The target was an ASCH domain-containing protein from Microbacteriaceae, possibly a single domain of a longer chain. Its binding site comprised an exposed strand, neighboring helices and loops, and a stretch near the C-terminus.

Target sequence: MSIHGRWADAILDGRKQVEFRKRRLASDIETVLVYATAPVSKIVGSFTIDRIESGSPADIWERFGHVGVIPKDEFFSYYEGAAFAFAIVVSDTERFDVPIPLDSIEPRPAVPQSFAYLPAREAIAV

Starting minibinder, 73 residues: MLVLFFYFSDRGVQVEVRRSDDGDGDDYDLDFYYRLSDGVFFAEESIPPEFAEEIREIARRVFLLVLRRRRRR

This is the structural model for those sequences.
């Protein structure tokens, strides 16, 4: 069974040891869950964060490109025009033998949920 | 199809939306945050409305799974 994101598959198989991001993550994040939307609609695995490194895209490629599983041309296209890249060093990866169906958690909310829109900079917790 | 990465902290959930790798998906790099204390969901104003409801529902359900796993420990 294959998840439809090749980068997510590479992480959960242990082949991709770093995940590249354009935006800073909060420093207290420990756990990441990987979810594939319809038609899969399941949580397929998890990983933890060893550390987060930042630098120019060229610096991050030199340091982590060999474990990033992304071709060089795709990496620099992804970071086109960016001054900074963030590399999440992945650890403790787990692909779930039995992916968790979203519907098995809460098929429909019984408790009302509220949504508010705020500027993203104010919404990102410190 | 989208792949979502849910980044958990003690105070909330940050969500990254990634494109499909099958060659026909769009590249969405969206960040939003779900505050645990009152259940208020924050999103960037630029999130297209057609994705906002699906992403909110998915984020809520996945967060409840994380809470259940933490209580089992």
């Amino acid at each position: 069974m294959s998840i439809h994101g090749r980068w997510a598959d590479a992480i959960l198989d242990g082949r991709k040891q770093v995940e590249f991001r354009k935006r800073r993550l909060a420093s207290d994040i420990e756990t990441v869950l990987v979810y594939a939307t319809a038609p899969v609609s399941k949580i397929v695995g998890s990983f933890t964060i060893d550390r987060i490194e930042s630098g120019s895209p060229a610096d991050i490629w030199e340091r982590f490109g060999h474990v990033g599983v992304i071709p060089k041309d795709e990496f620099f296209s992804y970071y086109e025009g960016a001054a900074f890249a963030f590399a999440i060093v992945v650890s403790d990866t787990e692909r779930f033998d039995v992916p968790i169906p979203l519907d098995s958690i809460e098929p429909r909310p019984a408790v009302p949920q509220s949504f508010a829109y705020l500027p993203a900079r104010e919404a990102i917790a410190v | 199809m989208l792949v979502l990465f849910f980044y958990f902290s003690d105070r909330g959930v940050q969500v990254e939306v990634r494109r499909s790798d099958d060659g026909d998906g769009d590249d969405y790099d969206l960040d939003f945050y779900y505050r645990l204390s009152d259940g208020v969901f924050f999103a960037e104003e630029s999130i297209p409305p057609e994705f906002a409801e699906e992403i909110r529902e998915i984020a809520r359900r996945v967060f409840l799974l994380v809470l259940r796993r933490r209580r089992r420990r």

All structures and binding effects described here were model predictions, not experimental findings. Each trial was compared with the baseline, the best design up to that point.

Trial 1 made Y7R+R60S. On the binder's first strand, Y7 had rested against target L25, I29, V32 and I88, while helical R60 touched target P109. Our calculations indicated that the pair strongly disfavored complex formation. No reliable pose emerged. Putting a charge among hydrophobic side chains was a plausible cause, although R60S may have contributed.

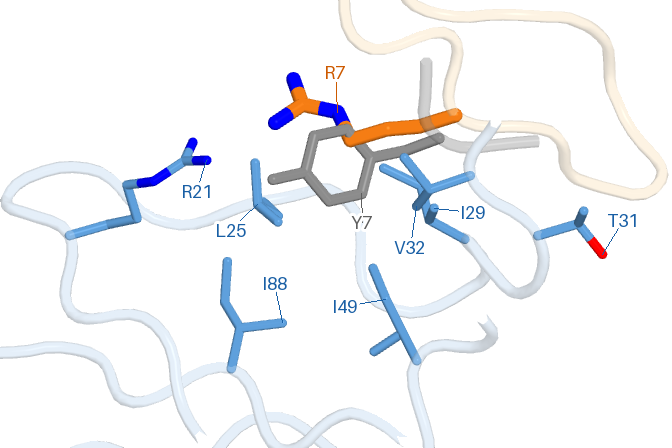
Y7R near target L25, I29, V32 and I88, with the old side chain gray, the new one orange and target residues blue. In every panel, a dashed line is a polar contact in that particular model; the discussion ignores those that don't recur across predictions.

Trial 2 tested F41M+R61E+L65I. Binder F41, on the fourth strand, had lain against target F115 and made backbone hydrogen bonds to S114 and A116. In the helix, R61 touched target L102 and P107, and L65 touched I105. The predicted effect on binding was negligible, so the baseline stood. M41 kept the F115 and A116 contacts and E61 still reached L102, perhaps enough to offset the looser packing of I65.

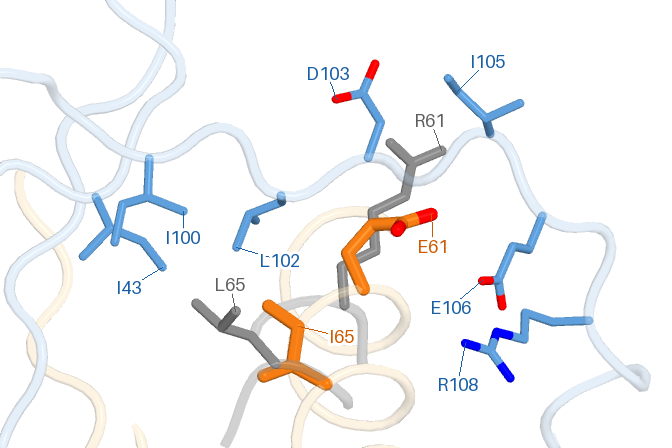
R61E+L65I near target I43, L102 and I105.

Trial 3 combined D27M+F41I+F42V. Binder loop residue D27 had no lasting partner, F41 met target F115, and F42 met target L118 and A123. The modelled variant seemed no different as a binder and was set aside. Both shortened strand residues lost steady contact, while M27 reached target Y78, possibly in compensation.

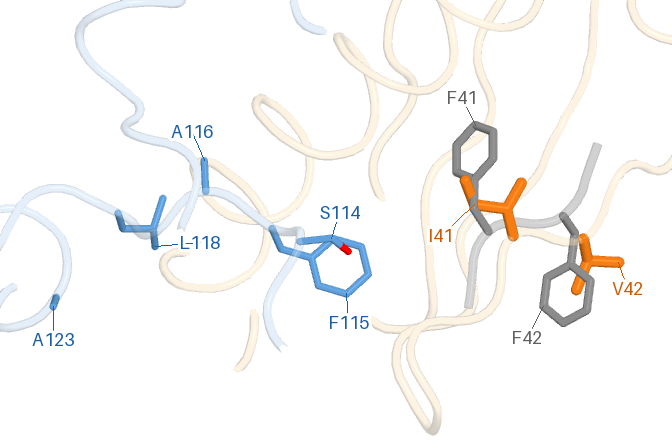
F41I+F42V near target F115, L118 and A123.

Trial 4 introduced F8V+S20D. Binder F8 had paired its backbone with target E30 and T31 and leaned on L33; loop residue S20 only grazed target H4. With these replacements, the binder was expected to bind more tightly, and it became the baseline. V8 kept the pairing and packed against T31. D20 hydrogen-bonded to the backbone of target R6, W7 and A8. Aspartate often caps the free amide groups at the start of a helix, a likely benefit here, though the replacements were not tested separately.

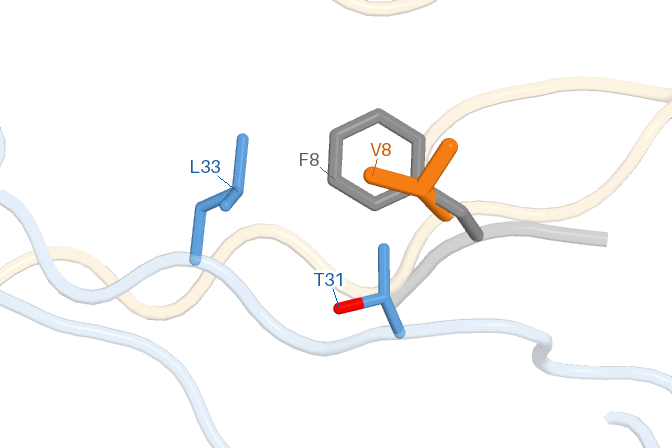
F8V beside target T31 and L33.

Trial 5 made E16F+D31S+L65E. Binder strand residues E16 and D31 had formed salt bridges with target R21, D31 also with R23, and L65 touched target I105. Calculations indicated that the set disfavored binding. F16 still lay against R21, but the bridges were gone, and E65 hardly reached target I100 and I105. Lost charge pairing and an acid beside hydrophobic residues could both have hurt.

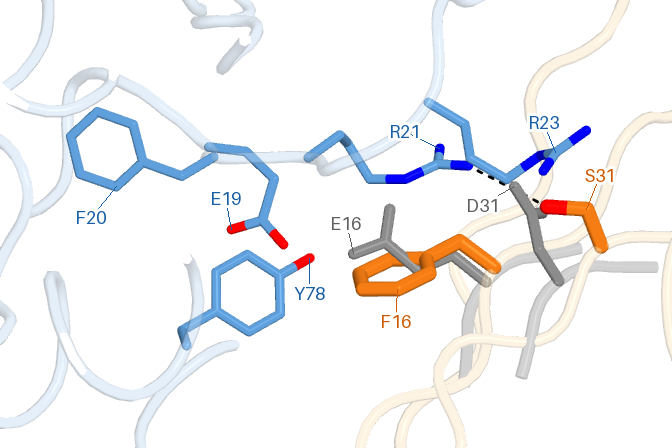
E16F+D31S near target E19, R21 and R23.

Trial 6 tested F6W+D20M+R61Y. Binder F6 had packed against target L33 and Y35, D20 capped the target helix, and R61 hydrogen-bonded to the target L102 backbone. The prediction was sharply reduced binding. W6 lost Y35, M20 retained only target G5, and Y61 traded its hydrogen bond for packing against target L33 and I43. Methionine cannot cap a helix as aspartate does, which probably explained part of the loss.

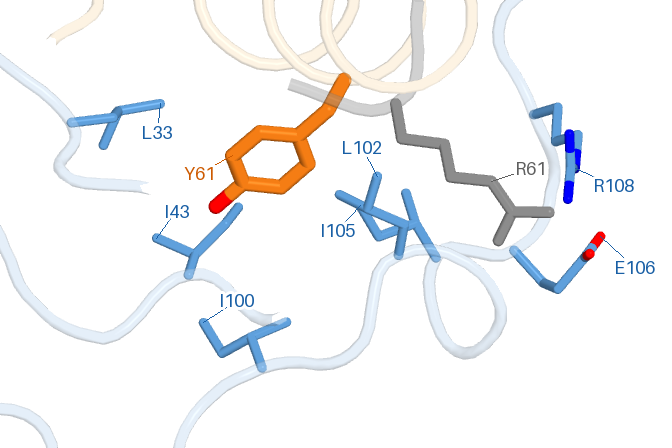
R61Y among target L33, I43, L102 and I105.

Trial 7 combined F5I+D27F+L64V. Binder F5, on the first strand, had contacted target I11, V32, V34 and F47. D27 now touched target Y78, and helical L64 skimmed target I105, E106 and P107. The modelled variant appeared to bind more strongly and became the baseline. I5 settled against target W7, F27 against I70 and Y78, and V64 against I105 and R108. Better packing at 27 and 64 may have outweighed the contacts given up at 5, or isoleucine may have suited the strand better.

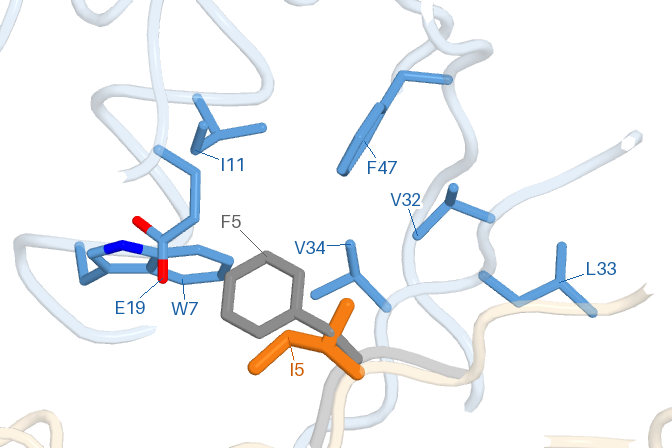
F5I near target W7, I11, V32, V34 and F47.

Trial 8 introduced I5P+D38N+P49L. Binder I5 had touched target W7, while loop D38 and helical P49 only brushed target V111 and Y117, respectively. The binder was expected to bind far less tightly. P5 still met W7, but the pose shifted, binder L4 lost target Y35, and neither N38 nor L49 found a partner. Proline lacks an amide hydrogen and likely distorted the pairing strand.

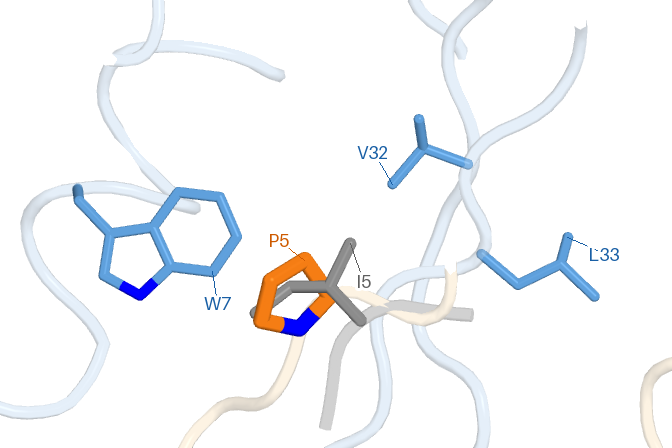
I5P near target W7, V32 and L33.

Trial 9 made S9T+V64A. Binder S9 had ended the first strand against target D28 and I29, and V64 rested on target I105 and R108. Our calculations indicated a less favorable complex. T9 kept the same partners, whereas A64 touched only target P107, suggesting that alanine was too small for this spot.

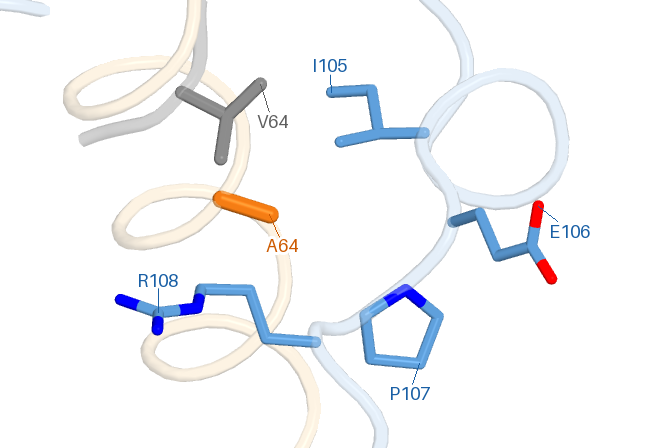
V64A near target I105, P107 and R108.

Trial 10 tested R11F+R60W+R69L. Binder R11, in a loop, had formed a salt bridge with target D28, and helical R69 another with target E94. R60 hydrogen-bonded to the target R108 backbone. Predicted binding fell steeply, and no dependable pose was found. Hydrophobic side chains could not supply those polar interactions, a probable cause, though no single replacement could be blamed.

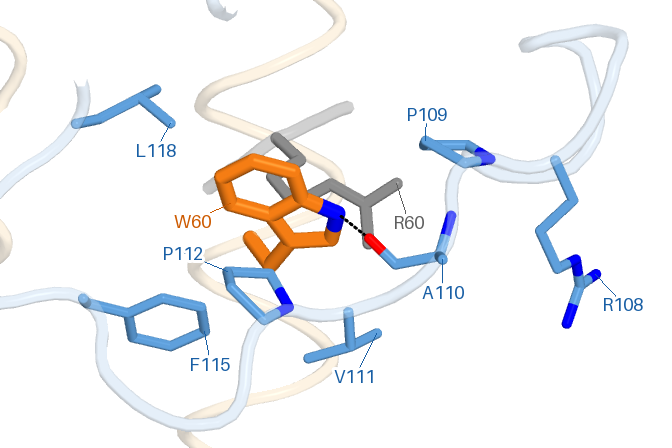
R60W near target R108, P109 and A110.

Trial 11 combined F27M+D29Q+R61W. Binder F27 had packed on target I70 and Y78, loop residue D29 paired with target R23, and R61 hydrogen-bonded to the backbone of target L102 and I105. In the model, this variant seemed a weaker binder. M27 kept its partners, Q29 switched to target Y78, and W61 spread along the target loop without those hydrogen bonds. Broader packing apparently failed to repay the lost polar contacts.

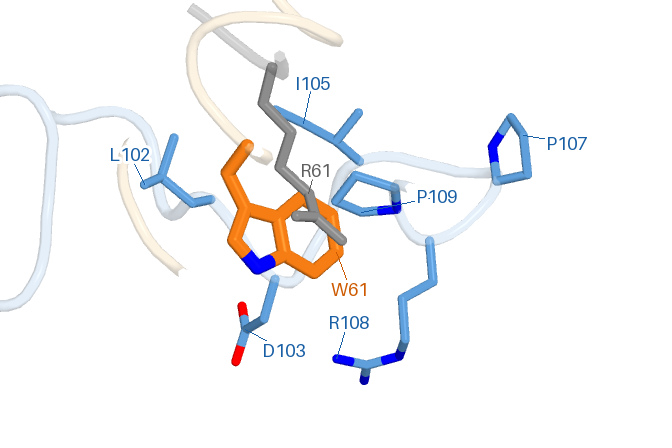
R61W against target L102, D103, I105, R108 and P109.

Trial 12 introduced D24Q+F41Y+R56M. Binder loop residue D24 had grazed target E74, F41 lay on target F115, and helical R56 skimmed target A110, V111 and S114. Binding was expected to loosen. Q24 reached E74, M56 had no steady partner, and Y41 lost F115 while keeping its backbone bond to target A116. Since F41I had lost F115 without an overall penalty, the contacts left the decline unexplained.

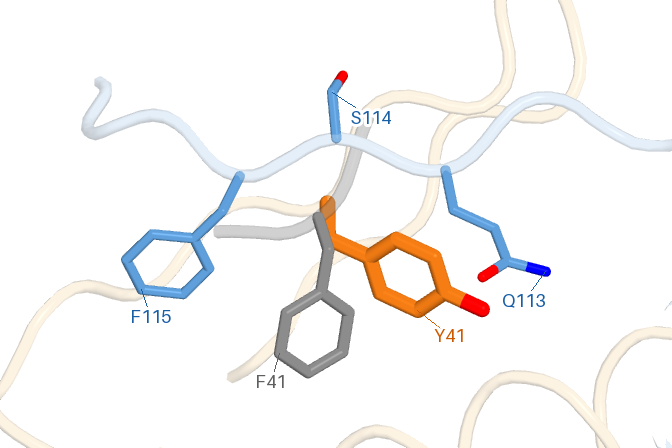
F41Y near target Q113, S114 and F115.

Trial 13 made Y7F+D10R+R56H. Binder Y7 had occupied the hydrophobic patch around target L25, I29 and V32, loop residue D10 sat near the like-charged target E30, and R56 made only glancing contact. Calculations indicated that the set favored complex formation, and it became the baseline. F7 stayed on the patch, H56 remained marginal, and R10 formed a salt bridge with E30. Turning repulsion into attraction was the most apparent reason, though it was not isolated.

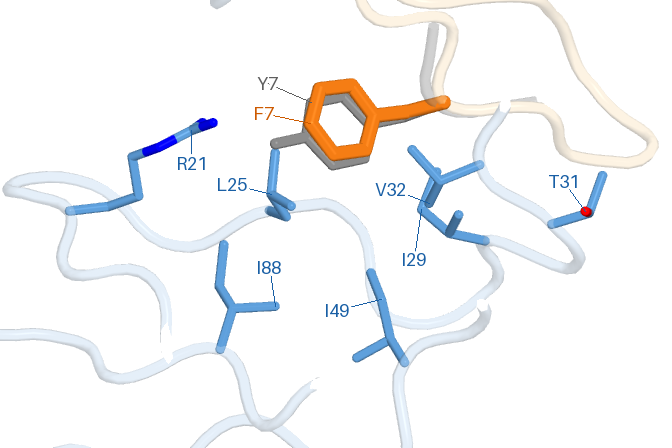
Y7F near target L25, I29 and V32.

Trial 14 tested V3I+Q14E+V40R, all in binder strands. V3 had lightly touched target V34 and Y35, Q14 packed on target I124, and V40 grazed target S114 and A116. The prediction was reduced binding. I3 gained target W7, A8 and A36, and E14 bridged to target R21, but R40 found no partner. The new charges may have cost more than these contacts returned.

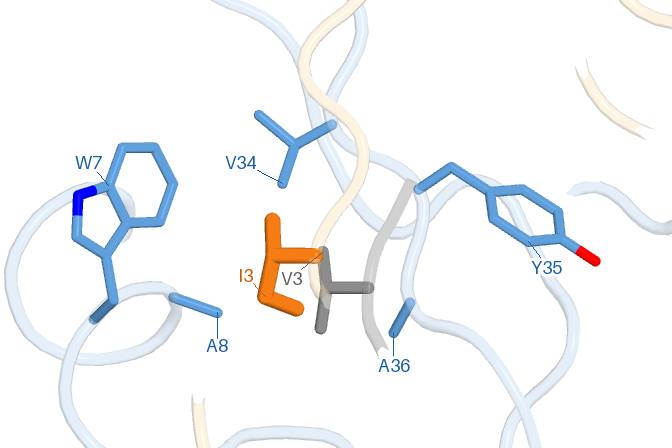
V3I near target W7, A8 and A36.

Trial 15 paired D26P+V40R. Binder loop residue D26 had no regular target contact, and V40 sat at the fringe of target S114 and A116. The modelled variant again seemed weaker. P26 made no steady contact, R40 scarcely reached A116, and binder Y34 lost its hydrogen bond to target R108. The recurrence of V40R cast suspicion on it, although proline could also have altered the loop.

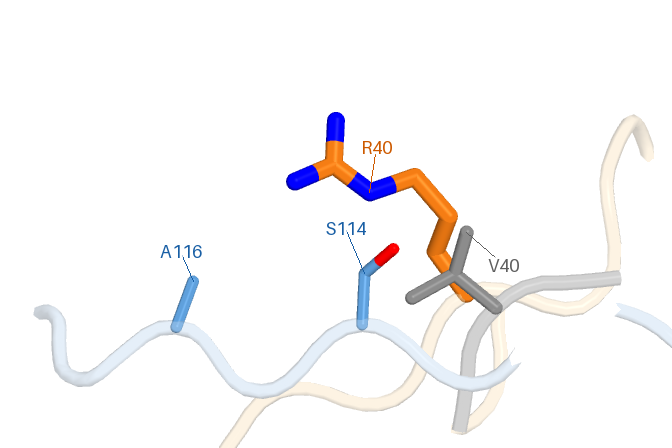
V40R near target S114 and A116.

Trial 16 combined Q14E+Y28D+F41L. Binder Q14 had touched target I124, loop residue Y28 had no stable partner, and F41 joined the target S114 to A116 stretch. The binder was expected to bind much less tightly. The pose moved, L41 lost its backbone pairing, and binder R10 lost its salt bridge. E14 again reached target R21, while the new D28 stayed free. Disrupted strand pairing may have mattered, but position 41 had tolerated earlier changes, so the cause was uncertain.

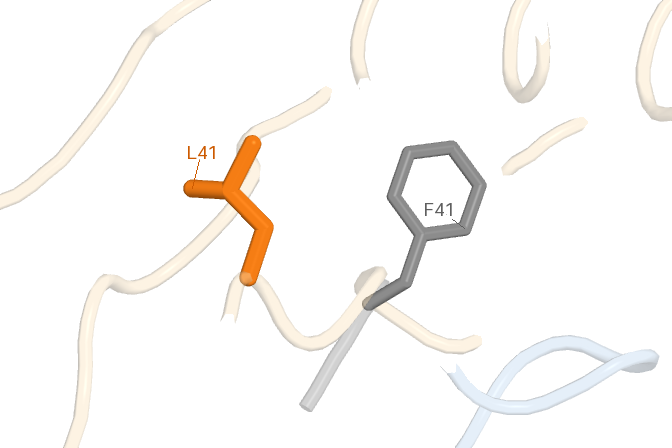
F41L, with the old binder laid onto the new pose and no target residue close enough to draw.

Trial 17 introduced F7W+Y33W+V62W. Binder F7 had covered target L25, I29 and V32, third-strand Y33 met target A120, A123 and I124, and helical V62 touched target L102. Our calculations indicated that the set strongly disfavored binding. W7 of the binder reached further, to target F47, I49 and I88, but W33 lost close packing and W62 moved to target I43. The bulky rings probably crowded the interface.

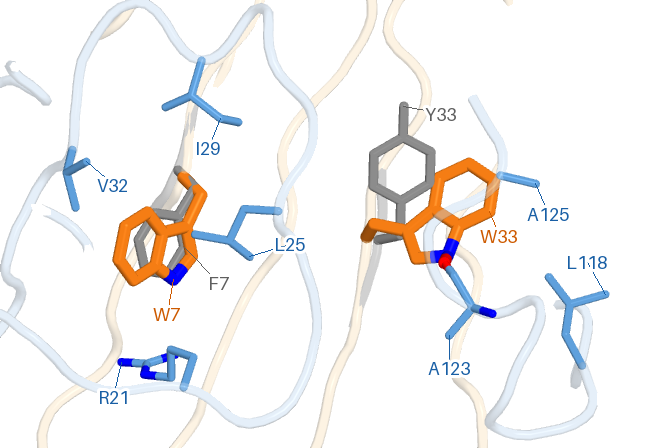
F7W+Y33W near target L25, I29, V32 and A123.

The best design overall came from trial 13 and carried F5I+Y7F+F8V+D10R+S20D+D27F+R56H+L64V. It was predicted to bind far better than the start, with a confidently modelled interface.

Final sequence: MLVLIFFVSRRGVQVEVRRDDDGDGDFYDLDFYYRLSDGVFFAEESIPPEFAEEIHEIARRVFVLVLRRRRRR

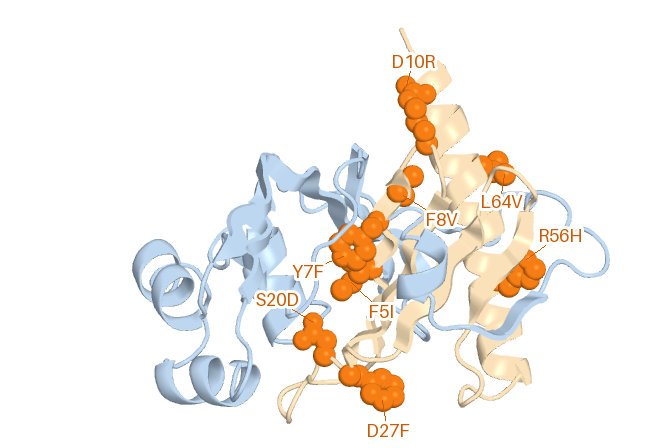
The final complex, with the target pale blue, the binder pale orange and side chains differing from the start as orange spheres.

Overall, the predictions favored backbone pairing of binder positions 2, 4, 6 and 8 with target E30 to T37, and of 41 and 43 with target S114 to L118. Hydrophobic side chains of moderate size suited the interface: phenylalanine at binder 7 against target L25, I29 and V32, valine at 64 against I105, and leucine at 65 beside it. Among polar residues, the favored binder had aspartate at 20 capping the target helix, glutamate at 16 facing target R21, arginines at 10 and 11 facing E30 and D28, and arginines at 60 and 61 bonding to the target loop backbone.

Because replacements came in groups, the warnings were tentative. The predictions argued against proline in the first strand, charge at binder 7, glutamate at 14, arginine at 40, alanine at 64, and large aromatics replacing the helix arginines or crowding already packed sites.